How do you bind a surface where greasy side chains sit right beside charged ones? That was the problem posed by large ribosomal subunit protein uL14c. Its strands presented valine, isoleucine and methionine among arginine, lysine and glutamate, and a partner had to cover the former without stranding the latter away from water.

The target sequence: MIQPQTYLNVADNSGARELMCIRIIGASNRRYAHIGDVIVAVIKEAVPNMPLKRSEVVRAVIVRTCKELKRDNGMIIRYDDNAAVVIDQEGNPKGTRIFGAIARELRQLNFTKIVSLAPEVL

The starting design, a 66-residue minibinder that met the target with two helices: SRRADIARRLRELRAHQVVQEAILRRFFEEEGRENGDSAELRAEYRRFARRLREDFQEYADEIRRQ

All the structures and binding effects I describe came from computation, not from measurement. Each design was built from, and compared with, the best one so far, which I call the parent.

## Design 1: Gln20Asn

The predicted effect of Gln20Asn on binding was a large decrease. In the parent, Gln20 on the first helix lay against target Glu56 and hydrogen-bonded to the backbone of target Val57. With asparagine, the binder could not be placed reliably. Asparagine has the same amide on a side chain one carbon shorter, so reach may have mattered in this parent, though there were no dependable new contacts to check. The change was dropped.

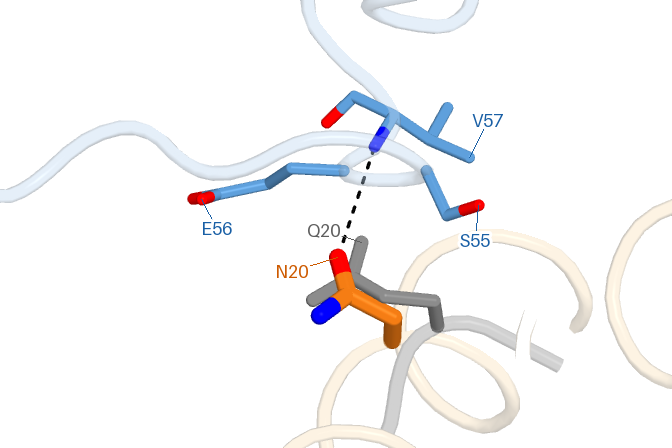
Gln20Asn beside target Ser55, Glu56 and Val57, with the old side chain in gray, the new one in orange and target residues in blue. Here and below, any dashes link polar atoms that lie close in one sampled model; the text goes by what most predictions agree on, which may be fewer bonds.

## Design 2: Tyr59Gln

Tyr59Gln was predicted to improve affinity greatly. The tyrosine, on the second helix, had rested against target Arg54. Glutamine kept that contact and added a hydrogen bond to target Ser55, although binder His16 lost its bond to the backbone of target Arg54. A flexible amide probably suited this polar spot better than a bulky ring. This design became the parent.

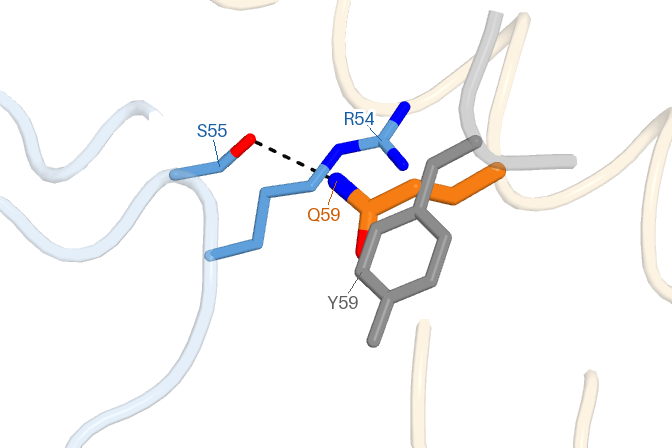
Tyr59Gln with target Arg54 and Ser55.

## Design 3: Ile23Arg

Following Ile23Arg, the binder was expected to hold the target more strongly. Isoleucine on the first helix had simply touched target Val57. Arginine preserved that packing, hydrogen-bonded to the same residue's backbone and formed a salt bridge with target Glu56. Elsewhere, binder His16 regained its backbone bond, and binder Phe27 and Leu41 met the target's own Arg23. A long carbon stem with a charged tip plausibly suited a valine next to a glutamate. The change was carried forward.

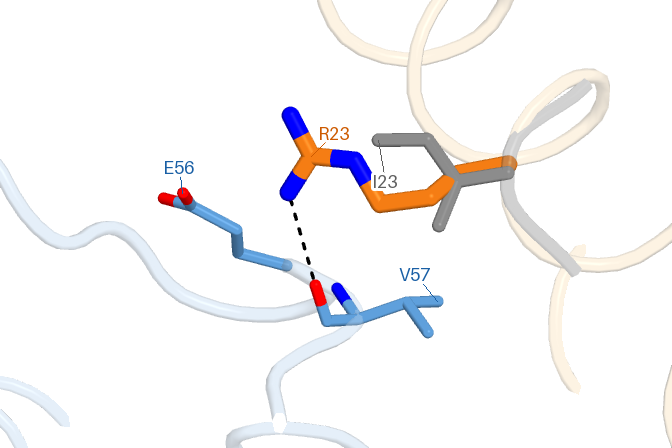
Ile23Arg with target Glu56 and Val57.

## Design 4: Asn35His + Phe48His

Computed affinity after Asn35His + Phe48His was essentially unchanged. On the first helix, Asn35 had only grazed target Gly26 and Ala27, whereas histidine settled against target Ser28. On the second, Phe48 had covered target Gln5, Met20 and Ile22, and histidine kept only Ile22. Binder Leu41 lost its contact with target Arg23, and binder Arg51 its hydrogen bond to target Gln5. Either a gain offset a loss or both changes were mild. Neither was kept.

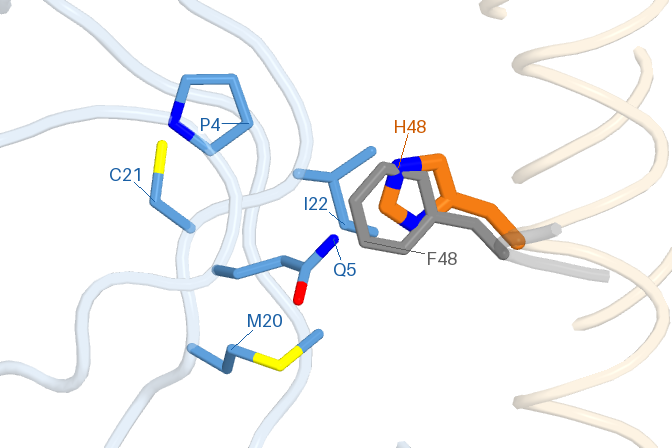
Phe48His with target Pro4, Gln5, Met20, Cys21 and Ile22.

## Design 5: Gln20Ser + Arg23Leu

I'd call Gln20Ser + Arg23Leu a heavy loser for predicted binding. Serine still bonded to the backbone of target Val57, but now packed on that valine instead of target Glu56. Leucine also touched Val57, without arginine's salt bridge or backbone bond. Binder His16 lost its backbone bond too, while binder Leu52 reached Val57. Withdrawing both side chains from Glu56 may have been the trouble, but I can't divide the blame between them. The parent stayed.

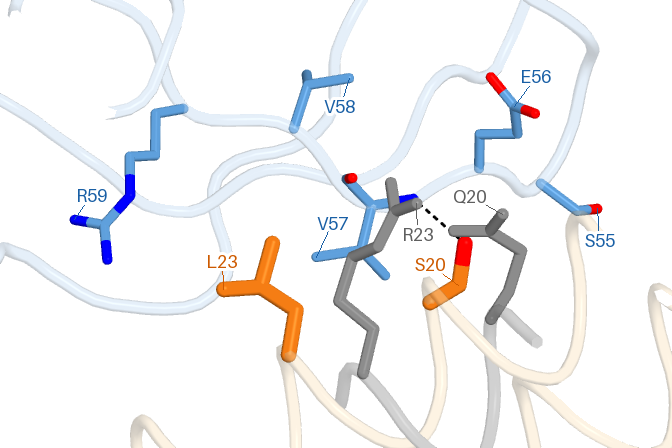
Gln20Ser + Arg23Leu along the target stretch from Ser55 to Arg59.

## Design 6: Phe27Leu

For Phe27Leu, the modelled shift in binding was negligible. Phenylalanine on the first helix had contacted target Arg23, Ile25 and Val40, and leucine traded Ile25 for Ile22. Binder Glu31 also took over from Leu41 in packing against target Arg23. Apparently this position did not need an aromatic ring, but with no clear gain, the change was set aside.

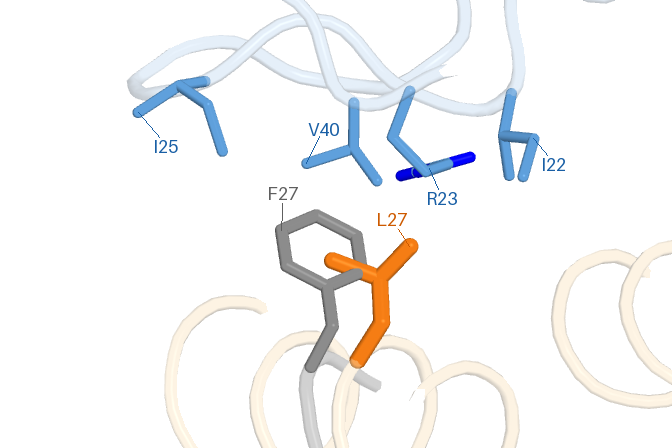
Phe27Leu with target Ile22, Arg23, Ile25 and Val40.

## Design 7: Arg51Ser + Glu58Gln

Arg51Ser + Glu58Gln, both on the second helix, left predicted affinity about where it was. Serine gave up arginine's hydrogen bond to target Gln5 and merely brushed target Lys44. Binder position 58 hardly reached target Arg54 before or after. I took this to mean that the Gln5 bond was dispensable, as bonds exposed to competing water often are. The parent was retained.

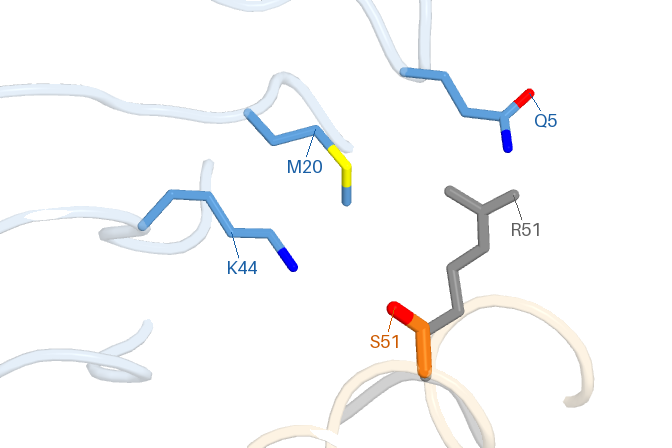
Arg51Ser with target Gln5, Met20 and Lys44.

## Design 8: Phe28Met

With Phe28Met, the binder was predicted to bind more weakly. The ring on the first helix had lain against target Ile22 and Arg23, while methionine found no lasting contact. Its neighbours shifted too: binder Leu24 left target Ile22, binder Phe48 left target Gln5, and binder Phe27 exchanged target Arg23 for Val57 and Val58. Binder Arg23 also came near the like charge of target Lys94. The rigid ring may therefore have helped seat the whole interface, and it stayed.

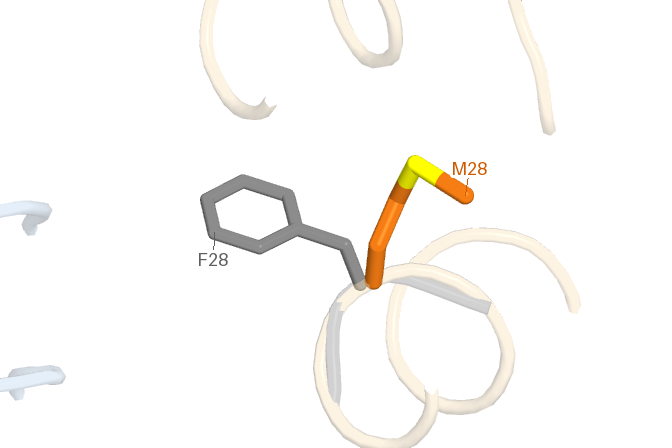
Phe28Met with the old binder laid onto the new pose, and no target residue near enough to draw.

## Design 9: Phe48Leu

Modelled affinity after Phe48Leu was sharply reduced. Leucine held on to target Ile22 but lost Gln5 and Met20. Binder Leu24 and Phe28 both came off Ile22, and new polar contacts from binder Asp55 to target Ser55 and Arg54 did not compensate. Remember that histidine here had also touched only Ile22, yet was tolerated alongside Asn35His. Perhaps a flat ring supported the neighbouring packing in a way that branched leucine could not. Phe48 remained.

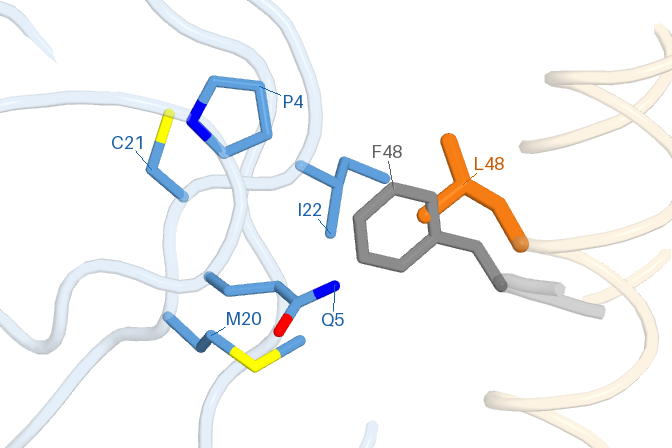
Phe48Leu with target Pro4, Gln5, Met20, Cys21 and Ile22.

## Design 10: Phe27Val + Glu34Arg

I'd count Phe27Val + Glu34Arg as a winner for predicted binding. Valine kept only target Val40, giving up target Arg23 and Ile25, and binder Glu31 replaced Leu41 in packing against that arginine. Position 34, further along the first helix, made no stable contact as either residue. These contacts did not explain the gain, and neither change was tested alone. Both went into the new parent.

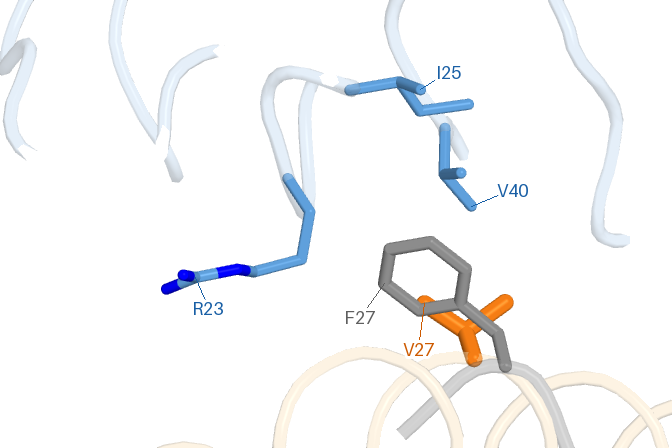
Phe27Val with target Arg23, Ile25 and Val40.

## Design 11: Leu24Phe + Asp55Ser

The computed result of Leu24Phe + Asp55Ser was a steep drop in binding. On the first helix, phenylalanine kept leucine's contact with target Ile22 and added Val57. On the second, serine replaced aspartate's salt bridges to target Lys44 and Arg54 with a hydrogen bond to the target's Ser55, and binder Leu52 reached target Val42. Lost charge pairing could have been responsible, as could an awkward fit for the larger ring. Both changes were discarded.

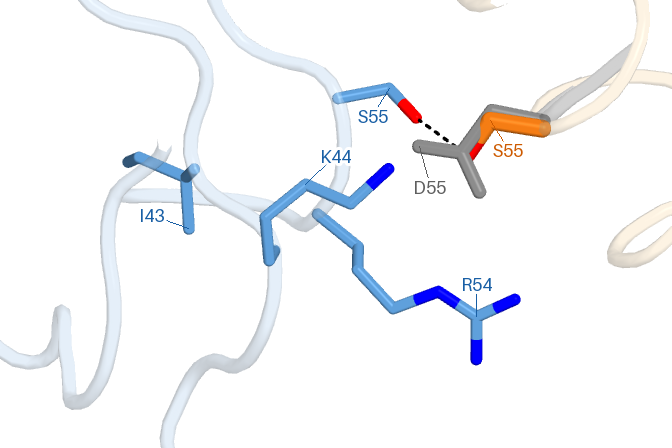
Asp55Ser with target Ile43, Lys44, Arg54 and Ser55.

## Design 12: Arg23Val

Arg23Val was predicted to leave affinity much as it stood. Valine still touched target Val57, but the bond to its backbone and the salt bridge to target Glu56 were gone. That should temper our reading of arginine's earlier success: those polar contacts were evidently not essential in this parent. The contacts did not reveal why valine matched arginine when isoleucine had not. Arginine was kept.

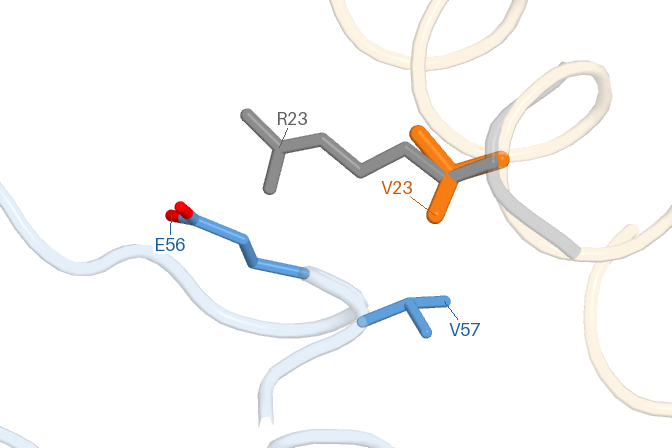
Arg23Val with target Glu56 and Val57.

## Design 13: Gln20His + Val27Asp

Following Gln20His + Val27Asp, binding was expected to be far weaker. In the parent, Gln20 had engaged target Glu56 and the Val57 backbone, and Val27 had covered target Val40. The new design gave no trustworthy pose. Histidine may have fitted the backbone site poorly, and placing a carboxylate against a valine is usually costly, but either change could have dominated. The parent stood.

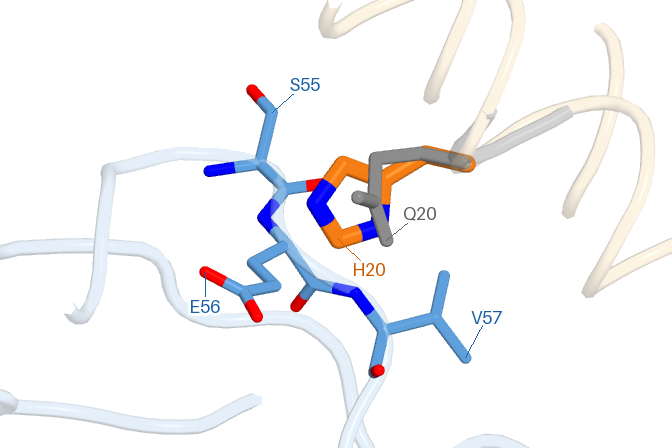
Gln20His laid onto the parent's pose, with target Ser55, Glu56 and Val57.

## Design 14: Phe28Glu + Glu31Gln

Predicted affinity after Phe28Glu + Glu31Gln was reduced. Glu28 formed a salt bridge with target Arg23 but lost the ring's packing on that residue and target Ile22. Gln31 still touched the arginine without pairing with its charge. Binder Val27 and Glu44 also packed there, while binder Asp55 lost its bridge to target Lys44. In effect, the bridge to the arginine had moved and a hydrophobic contact had vanished. That echoed Phe28Met, though Glu31Gln may have contributed. Neither change was kept.

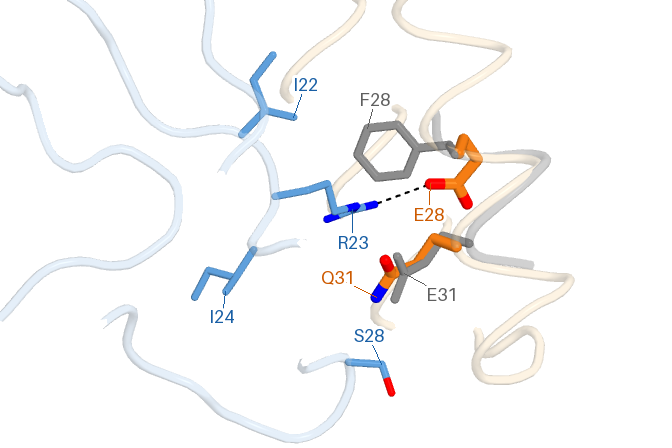
Phe28Glu + Glu31Gln with target Ile22, Arg23, Ile24 and Ser28.

## Design 15: Phe56Thr

I'd call Phe56Thr neutral for modelled binding. The ring on the second helix had leaned on target Ser55, which threonine scarcely reached. Binder Val27 gained contact with target Arg23, and binder Asp55 lost its bridge to target Lys44. A large hydrophobic ring probably earned little against a small polar serine. The parent was left as it was.

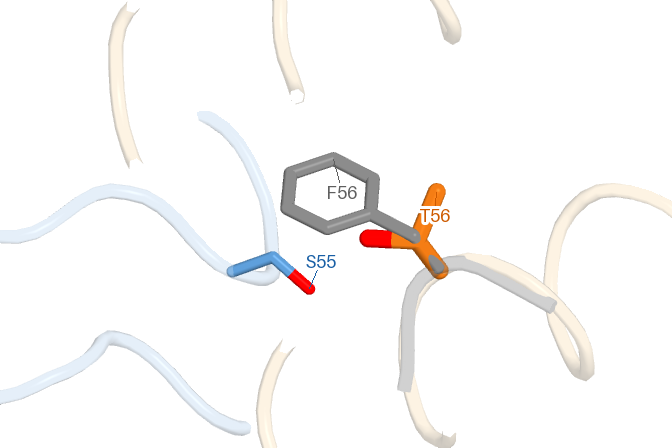
Phe56Thr with target Ser55.

## Design 16: Gln20Asn

For Gln20Asn in this parent, the predicted difference in binding was about nil. Like glutamine, asparagine packed against target Glu56 and bonded to the backbone of target Val57, while binder Val27 picked up target Arg23. The same change had been very damaging in the starting design. Presumably the changes adopted since then steadied the binder enough to accommodate a shorter side chain. Gln20 stayed.

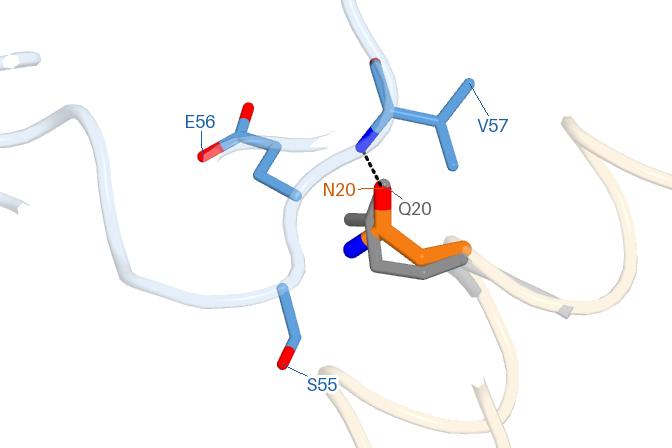
Gln20Asn with target Ser55, Glu56 and Val57.

## What the predictions favored

The best overall was Design 10, which carried Ile23Arg + Phe27Val + Glu34Arg + Tyr59Gln. Its interface was modelled with confidence, and it was predicted to bind far better than the start.

Its sequence: SRRADIARRLRELRAHQVVQEARLRRVFEEEGRRNGDSAELRAEYRRFARRLREDFQEQADEIRRQ

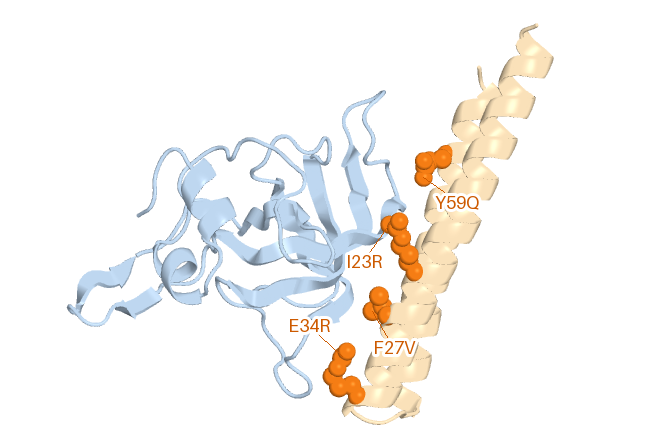
The whole final complex, with the target in pale blue, the binder in pale orange and the side chains that differ from the start as orange spheres.

So what did this target want? At the centre, the predictions favored phenylalanines at binder positions 28 and 48, joining Leu24 around target Ile22. Beside them, a smaller hydrophobic residue at position 27 was enough for target Val40, with valine doing best in the company of Arg34.

Around that core, they favored polar partners. The clearest gain came from Gln59, hydrogen-bonded to target Ser55. An amide at binder position 20 met the backbone of target Val57, and glutamine was the safer length. Arginine at binder position 23 paired with target Glu56, although valine later served about as well. Acidic side chains faced the target's positive charges: binder Glu31 and Glu44 at target Arg23, and binder Asp55, Glu58 and Glu62 at target Arg54, with Asp55 also reaching Lys44. Binder positions 51, 56 and 58 tolerated the changes tried.

The predictions argued against removing the ring at binder position 28 or 48. With less certainty, because these changes came in pairs, they also disfavored shrinking positions 20 and 23 together, combining histidine at 20 with an acid at 27, and enlarging position 24 while removing the charge at 55. Finally, a change tolerated in one parent could be costly in another, so each preference is best rechecked in the design that will carry it.